Designing an antibody against a BON domain-containing protein

The target, a BON domain-containing protein from a Caldilineaceae bacterium, has this sequence: MRWFGTNYADERLVIEAESALAEDVVLNDIGGLGVTSNKGIVSLIGTVNSERERNHAEDAVRNALQRASLKHEQIVNNLAIR

The starting antibody Fv pairs a heavy chain (HC) with a light chain (LC): VH: EVQLVESGPGLVKPSETLSLTCTVSRFIGSFPFDTWIRQPPGKGLEWIGGIDYSGSTYYSSWAKSRVTISVDTSKNQFSLKLSSVTAADTAVYYCARGSLVGGILIGGLRLWGQGTLVTVSS VL: DIQMTQSPSSLSASVGDRVTITCQSIKSINDEDLGWYQQKPGKAPKLLIYEADILKSGVPSRFSGSGSGTDFTLTISSLQPEDFATYYCAGWDSSTGVFTFGQGTKVEIK

Here is the predicted structure of the unmutated complex.
Amino acid sequence: MRWFGTNYADERLVIEAESALAEDVVLNDIGGLGVTSNKGIVSLIGTVNSERERNHAEDAVRNALQRASLKHEQIVNNLAIR
Amino acid sequence: EVQLVESGPGLVKPSETLSLTCTVSRFIGSFPFDTWIRQPPGKGLEWIGGIDYSGSTYYSSWAKSRVTISVDTSKNQFSLKLSSVTAADTAVYYCARGSLVGGILIGGLRLWGQGTLVTVSS
Amino acid sequence: DIQMTQSPSSLSASVGDRVTITCQSIKSINDEDLGWYQQKPGKAPKLLIYEADILKSGVPSRFSGSGSGTDFTLTISSLQPEDFATYYCAGWDSSTGVFTFGQGTKVEIK
Repeated sequence: MRWFGTNYADERLVIEAESALAEDVVLNDIGGLGVTSNKGIVSLIGTVNSERERNHAEDAVRNALQRASLKHEQIVNNLAIR
Repeated sequence: EVQLVESGPGLVKPSETLSLTCTVSRFIGSFPFDTWIRQPPGKGLEWIGGIDYSGSTYYSSWAKSRVTISVDTSKNQFSLKLSSVTAADTAVYYCARGSLVGGILIGGLRLWGQGTLVTVSS
Repeated sequence: DIQMTQSPSSLSASVGDRVTITCQSIKSINDEDLGWYQQKPGKAPKLLIYEADILKSGVPSRFSGSGSGTDFTLTISSLQPEDFATYYCAGWDSSTGVFTFGQGTKVEIK
């Protein structure tokens, strides 16, 4: 019997997601972008200038986590539009 | 994208202190590891040292006696001071940012400044 | 400080060649602490590969990393004109808190 539910490296998820946002060339200079993760639920917080930027930020994070082969439960996009 | 920009004097006299500042254009990052690297003309990269999010400092063995790295979070800046310089300290100086948590450098040095040449000359 | 030795120090190659660069550390380092960097003349270094084998976003798939312990390899499967540069391995020694670059490998056009 497999003994576990899924173990998540929440700090690793945060670092990878933050790096994706920090390096992204499409996102404008906007206040307070942040990432939290709890048990593989990766939350994006802060403000962006449009729904297009909001969706782009989520895609950038999703792609970065996939390239790093990082297991996660879901991405919750809590970015507000200014 | 987050940008790092080095600033400071391009010319320093022997025996004086080289002083540089790196400005980070915006904040994103839970576990910053802010570092300095140099490259003498025509030579390879040489790590100097860094400072983590808790304020702990880390130095290469040659740097321990001559280097101080500090951070000013209110200005999104971190700084390098290298004392008692000689011609051997002539180099391009880069600032860079990685992530350090639990003693592990995760993801390498992802963000780099463009570099600034510092010449030590009498 | 941990010593990182690259081989070769330089090489000449043609577009389309397979290029292999090795990095050897004097003591074992964790895969998570090994990275590869590319530097073109007059430019800052760029991270290519972290944790020994993870490609950074935007890095072409012709680049790959492998190895563990003391021996690591960067491979370019089919060299392109934009790949002529100097490549550095670098490692973090978590036991001492020291980051070290290898000596570099210059890849030149033949």

The site follows a target helix from Glu11 to Glu23, continues through the loop and strand beyond it, and includes Arg67 and Ala68 on another helix. Antibody residues are numbered sequentially along each chain and always marked HC or LC; unmarked residues are the target's. All structures and binding outcomes here are predictions, with no measured affinities behind them. Each step is compared with the reference, the best design so far.

1. What happens when HC Arg110, in CDR-H3, changes to Asp? Predicted binding is much weaker, so the starting design remains the reference. The arginine forms a salt bridge with Glu16 and both hydrogen bonds to and packs against Ser19. With aspartate, no reliable pose emerges. The likely reason is that a short, negative side chain loses these contacts and faces an acidic helix that repels it.

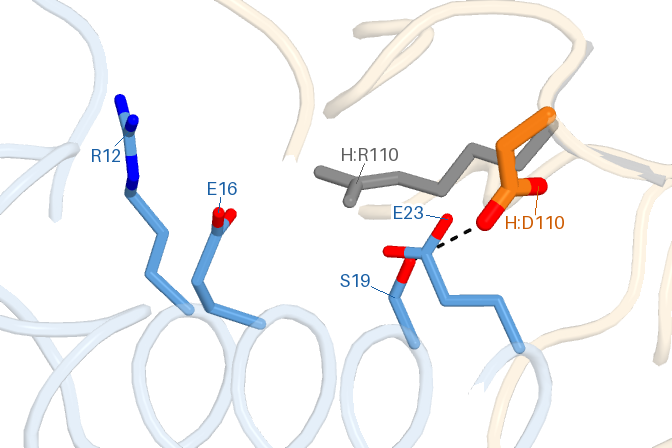
HC Arg110 to Asp is shown near Arg12, Glu16, Ser19 and Glu23, with the old side chain in gray, the new one in orange and target residues in blue. Only one of the repeated predictions is pictured each time, with dashes for its possible hydrogen bonds; only those that persist from model to model count as bonds in the text.

2. How does the design respond to HC Phe31 to Tyr in CDR-H1, together with LC Glu32 to Leu in CDR-L1? Predicted binding is stronger, and both substitutions enter the reference. The tyrosine lies against Glu11 and Ile15 as the phenylalanine did, and neither residue at LC position 32 holds a steady contact. The visible change is nearby: HC Phe27 gains packing on Glu18, Ala22 and Ile30, while HC Ile28 loses it on Glu18, Leu21 and Ala22. An aromatic ring may fill this patch better, but neither substitution can be credited alone.

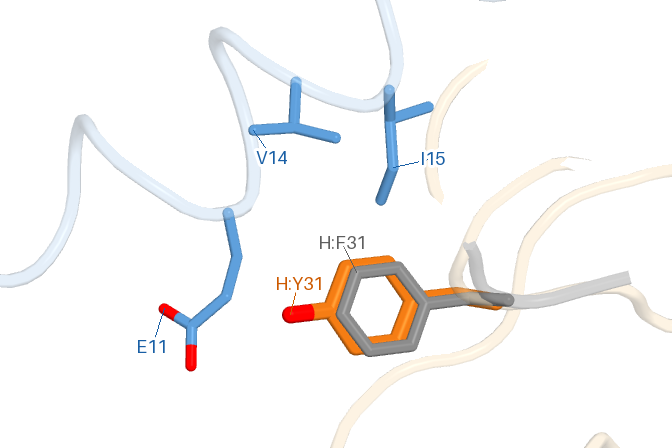
HC Phe31 to Tyr is drawn beside Glu11, Val14 and Ile15.

3. What comes of HC Phe27 to Ile and HC Gly29 to Val in CDR-H1, HC Ile106 to Arg in CDR-H3, and LC Leu55 to Asn in CDR-L2? The set makes predicted binding far weaker and is dropped. The phenylalanine covers Glu18, Ala22, Ile30 and Leu33, whereas isoleucine only grazes Ala22 and Ile30, although HC Ile28 picks up Leu21 and Leu33. HC Arg106 still packs on Arg12 and Ile15 but brings positive charges together. LC position 55 loses its backbone hydrogen bond to Arg67, and HC position 29 stays marginal. Lost packing and repulsion are both plausible causes.

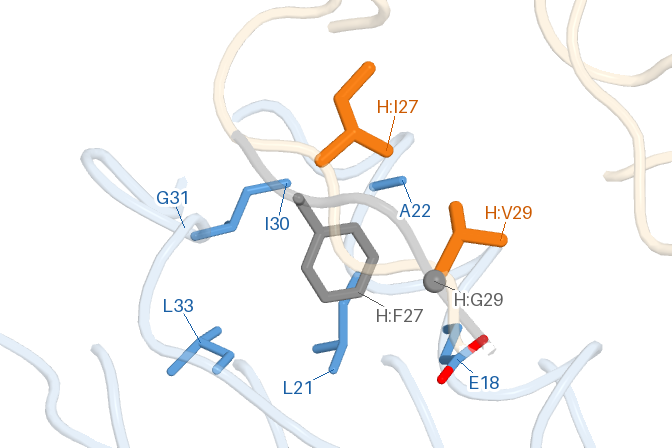
HC Phe27 to Ile and HC Gly29 to Val appear with Glu18, Leu21, Ala22, Ile30 and Leu33.

4. Suppose HC Gly29 changes to Ala, while CDR-L2 takes LC Glu51 to Trp, LC Lys56 to His and LC Ser57 to Ala: what follows? This variant has stronger predicted binding and becomes the reference. The tryptophan gives up a salt bridge with Arg12 and rests against Arg2, and the histidine replaces a salt bridge to Glu23 with a hydrogen bond. Like their predecessors, HC Ala29 only brushes Glu18 and LC Ala57 only brushes Arg67. HC Phe27 trades Leu33 for Leu21. These contacts do not readily explain the gain.

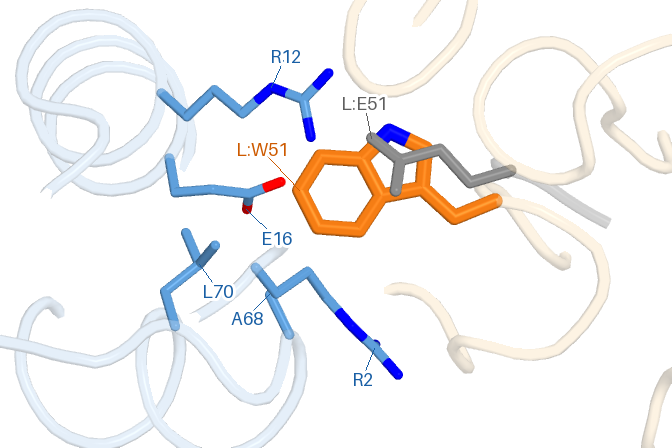
LC Glu51 to Trp is shown among Arg2, Arg12, Glu16, Ala68 and Leu70.

5. What is the effect of returning HC Tyr31 to Phe while changing LC Ile54, in CDR-L2, to Tyr? Much weaker binding is predicted, and the reference stands. Beforehand, HC Tyr31 packs on Glu11 and Ile15, and LC Ile54 lightly touches Arg2, Arg67 and Ala68. The variant has no dependable pose. Since the starting design accommodates HC Phe31, the bulky LC tyrosine is a suspect, though it is not tested alone.

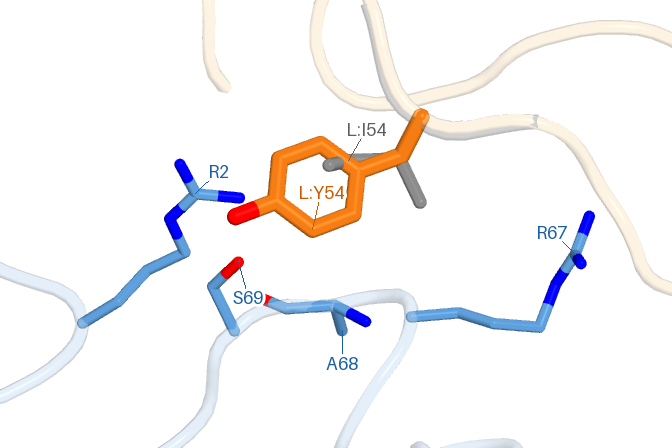
LC Ile54 to Tyr is laid onto the reference pose near Arg2, Arg67, Ala68 and Ser69.

6. And if LC Ile54 changes to Gln, along with HC Ser30 to Gly in CDR-H1? Predicted binding is again far weaker, so neither is kept. The serine hydrogen bonds to Glu18 through both side chain and backbone, and the variant cannot be placed with confidence. Glycine removes the hydroxyl and may loosen the loop, while glutamine puts a polar group at a nonpolar position. Either could be responsible.

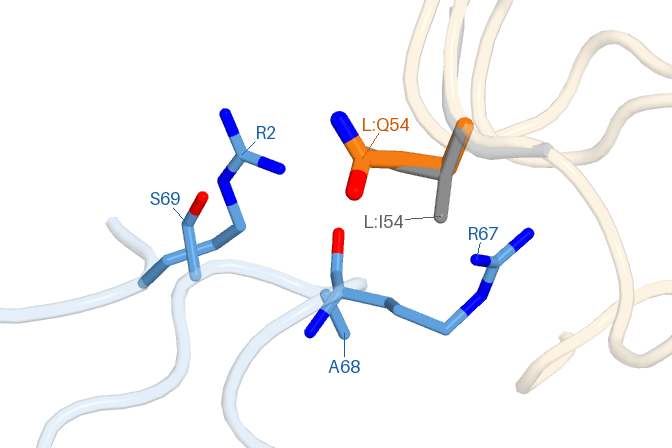
LC Ile54 to Gln is overlaid on the reference pose beside Arg2, Arg67, Ala68 and Ser69.

7. How do LC Leu32 to Trp and LC Ala57 to Asp fare together? They give weaker predicted binding and are set aside. The tryptophan just reaches Arg12, where leucine had no steady contact, and the aspartate turns a glancing touch on Arg67 into packing and a salt bridge. The contacts do not account for the loss, which shows that an added ion pair need not improve a design.

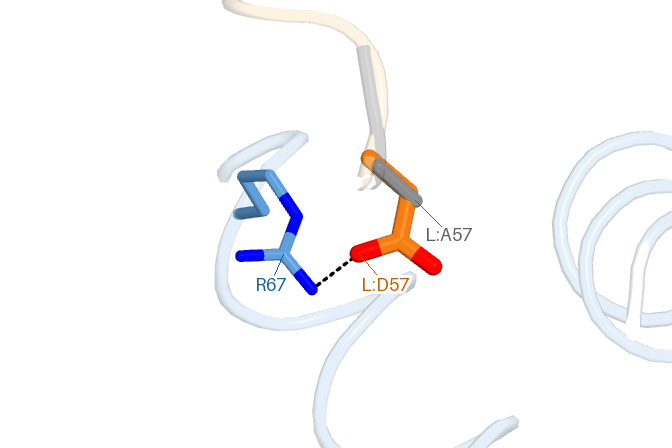
LC Ala57 to Asp is drawn with Arg67.

8. What results from HC Phe27 to Leu, HC Leu111 to Gln in CDR-H3, LC Tyr50 to Phe in the framework, and LC Leu55 to Ile? Predicted binding becomes much weaker, leaving the reference unchanged. HC Leu27 holds none of the ring's contacts with Glu18, Leu21, Ala22 and Ile30, and HC Ile28 moves in on Glu18, Ala22 and Leu33. HC Arg26 stops packing on Gly31, and HC position 111 loses its packing on Glu23. LC Phe50 lies against Glu16 but lacks the hydroxyl that hydrogen bonded to it, while LC position 55 still only skims Arg67. Several losses probably add up.

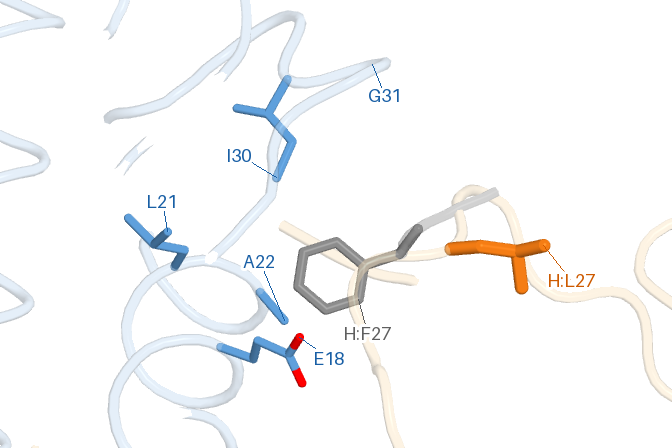
HC Phe27 to Leu appears with Glu18, Leu21, Ala22, Ile30 and Gly31.

9. What about HC Arg26 to Ser and HC Phe27 to Tyr in CDR-H1, with HC Val101 to His in CDR-H3 and LC Leu55 to Tyr? The prediction is far weaker binding, and all are discarded. In the reference, HC Arg26 packs on Gly31 and hydrogen bonds to its backbone, HC Val101 packs on Glu11, and LC Leu55 grazes Arg67. The variant finds no reliable pose. Serine may be too short to reach Gly31, and a hydroxyl on HC residue 27 may suit its largely nonpolar patch poorly, but the causes cannot be separated.

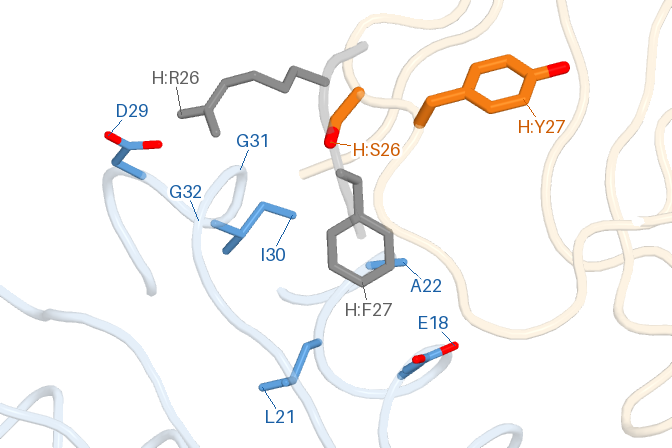
HC Phe27 to Tyr and HC Arg26 to Ser are laid onto the reference pose near Glu18, Leu21, Ala22, Ile30 and Gly31.

10. Where does HC Phe27 to Thr lead, combined with LC Leu32 to Glu, LC Tyr50 to Lys and LC Ile54 to Leu? It leads to much weaker predicted binding, and the reference holds. LC Glu32 gains a salt bridge with Arg12, LC Lys50 makes one with Glu16 in place of a hydrogen bond, and LC Leu54 packs on Ala68. However, the small threonine only brushes Ile30 and Gly31, and the pose shifts. HC Glu1 loses Glu23 and Asp24, and HC Arg26 loses its packing on Gly31. The new ion pairs apparently cannot make up for the lost heavy-chain contacts.

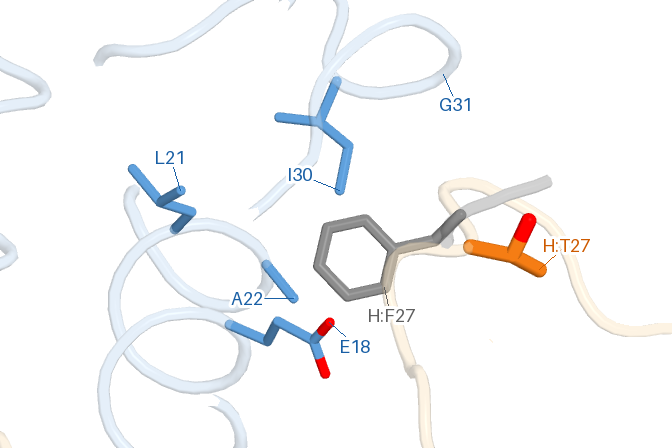
HC Phe27 to Thr is shown with Glu18, Leu21, Ala22, Ile30 and Gly31.

11. How does the design take HC Ile28 to Leu and HC Tyr31 to Ile in CDR-H1, plus LC Leu32 to Ile and LC Leu55 to Phe? Predicted binding is far weaker, so none carries forward, and no pose is trustworthy. Of the original residues, only HC Tyr31 packs firmly, on Glu11 and Ile15. HC Ile28 skims Glu18 and Gly31 through Gly34, and the LC leucines touch little or nothing. Losing the aromatic ring is one plausible explanation.

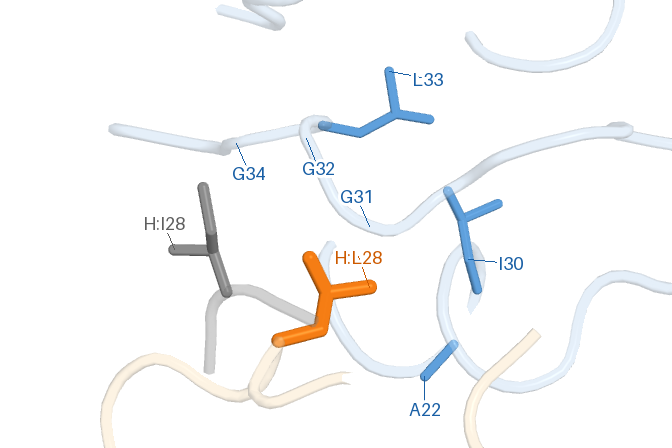
HC Ile28 to Leu is overlaid on the reference pose near Ala22 and Ile30 through Gly34.

12. What does HC Ala29 to Asp do on its own? It makes predicted binding much weaker and is rejected. The alanine sits at the edge of Glu18, and with aspartate no convincing pose remains. Repulsion between the two carboxylates is a likely cause, though a distorted loop is also possible. Even a position with little contact can restrict which side chains fit.

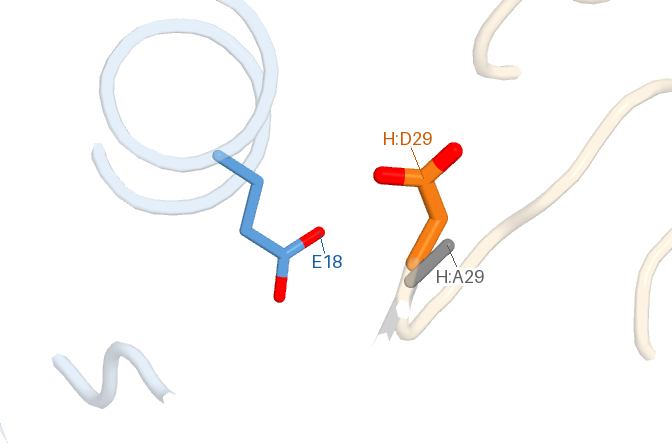
HC Ala29 to Asp is laid onto the reference pose beside Glu18.

13. What if LC Trp51 returns to Glu? Stronger binding is predicted, and this becomes the reference. Packing on Arg2 gives way to the restored salt bridge with Arg12, which appears to outweigh having the like-charged Glu16 nearby. The gain in step 4 therefore seems to come from the other substitutions as a group, in spite of the tryptophan.

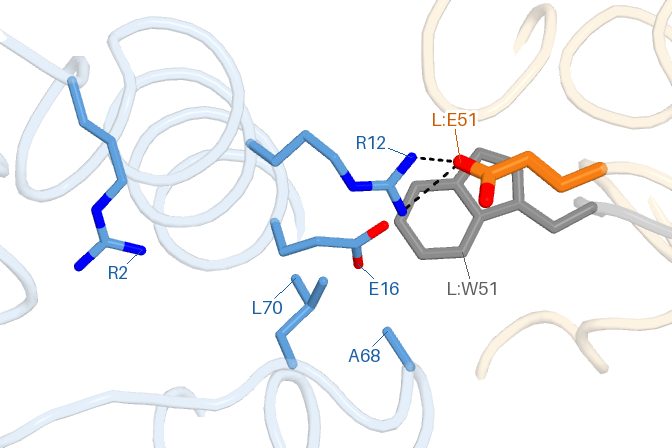
LC Trp51 to Glu is drawn among Arg2, Arg12, Glu16, Ala68 and Leu70.

14. How does HC Ile28 to Thr compare? Predicted binding is about the same, and the reference keeps its isoleucine. That residue only skims Glu18 and Gly31 through Gly34, and threonine likewise skims Glu18 and Leu33. With HC Phe27 occupying the neighboring patch, this position seems to tolerate a smaller, more polar side chain with similar branching.

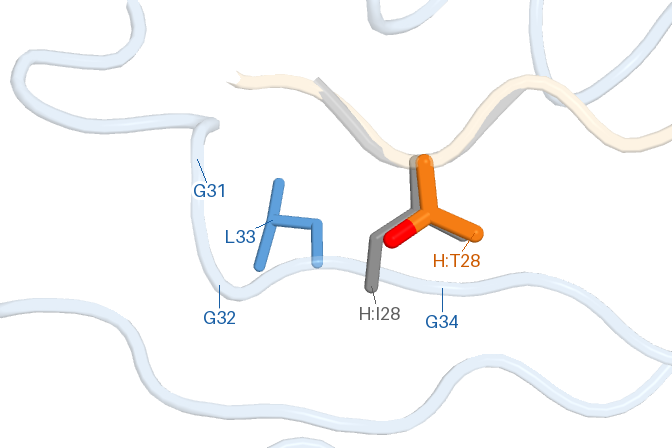
HC Ile28 to Thr appears with Gly31, Gly32, Leu33 and Gly34.

15. What follows from HC Ile28 to Met, HC Tyr31 to Pro, LC Tyr50 to Leu and LC Glu51 to Asp? Predicted binding is much weaker, and the reference is retained. The variant has no dependable pose. Beyond altering the light contacts of HC Ile28, it removes the ring on Glu11 and Ile15, deletes the hydroxyl bonded to Glu16, and shortens the side chain that reaches Arg12. Proline may also bend CDR-H1, so no single cause can be assigned.

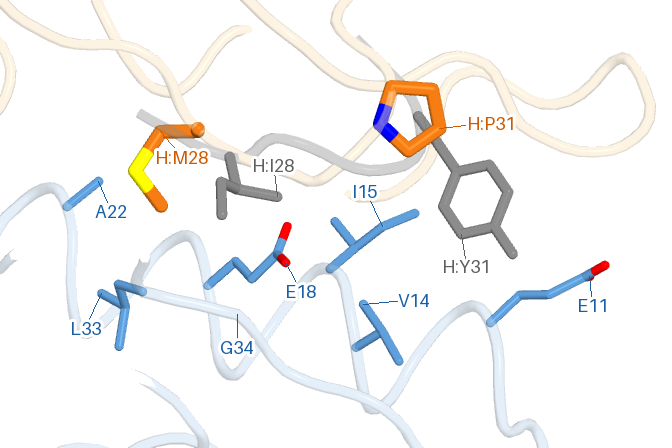
HC Ile28 to Met and HC Tyr31 to Pro are shown with Glu11, Ile15, Glu18, Ala22 and Leu33.

The best design is the reference from step 13, with a confidently modelled interface and far stronger predicted binding than the start. It carries HC Gly29 to Ala, HC Phe31 to Tyr, LC Glu32 to Leu, LC Lys56 to His and LC Ser57 to Ala.

Its sequence is: VH: EVQLVESGPGLVKPSETLSLTCTVSRFIASYPFDTWIRQPPGKGLEWIGGIDYSGSTYYSSWAKSRVTISVDTSKNQFSLKLSSVTAADTAVYYCARGSLVGGILIGGLRLWGQGTLVTVSS VL: DIQMTQSPSSLSASVGDRVTITCQSIKSINDLDLGWYQQKPGKAPKLLIYEADILHAGVPSRFSGSGSGTDFTLTISSLQPEDFATYYCAGWDSSTGVFTFGQGTKVEIK

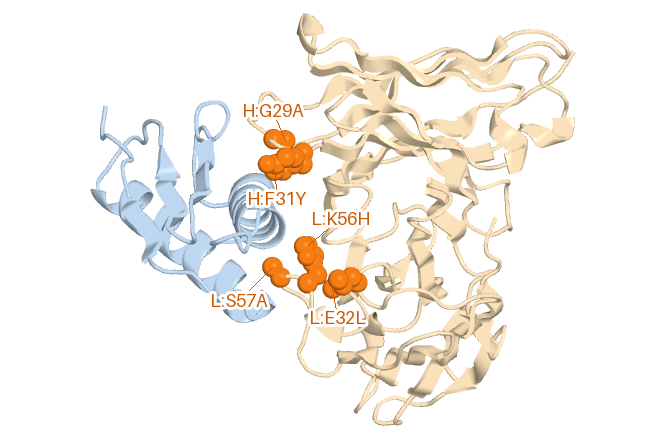
The final complex shows the target in pale blue, the antibody in pale orange and the side chains that differ from the start as orange spheres.

The predictions favor a binder that matches the charges along the target helix. Single substitutions support HC Arg110 opposite Glu16 and Ser19, LC Glu51 opposite Arg12, and a small, neutral HC residue 29 beside Glu18. Combined substitutions suggest keeping aromatic rings at HC Phe27, over Glu18, Leu21, Ala22 and Ile30, and at HC Tyr31, over Glu11 and Ile15. They also point, less directly, to hydroxyls at HC Ser30 and LC Tyr50 for Glu18 and Glu16, and to nonpolar packing by HC Val101, HC Ile106 and HC Leu111. HC Glu1, HC Val2, HC Arg26 and LC His56 hold the end of the helix and the loop after it, while HC position 28 allows some latitude.

The predictions argue against acidic residues at HC positions 29 and 110 and, more tentatively, against replacing HC Phe27 or LC Ile54 or placing a positive charge beside Arg12. New salt bridges at the rim are not expected to compensate for lost packing along the helix.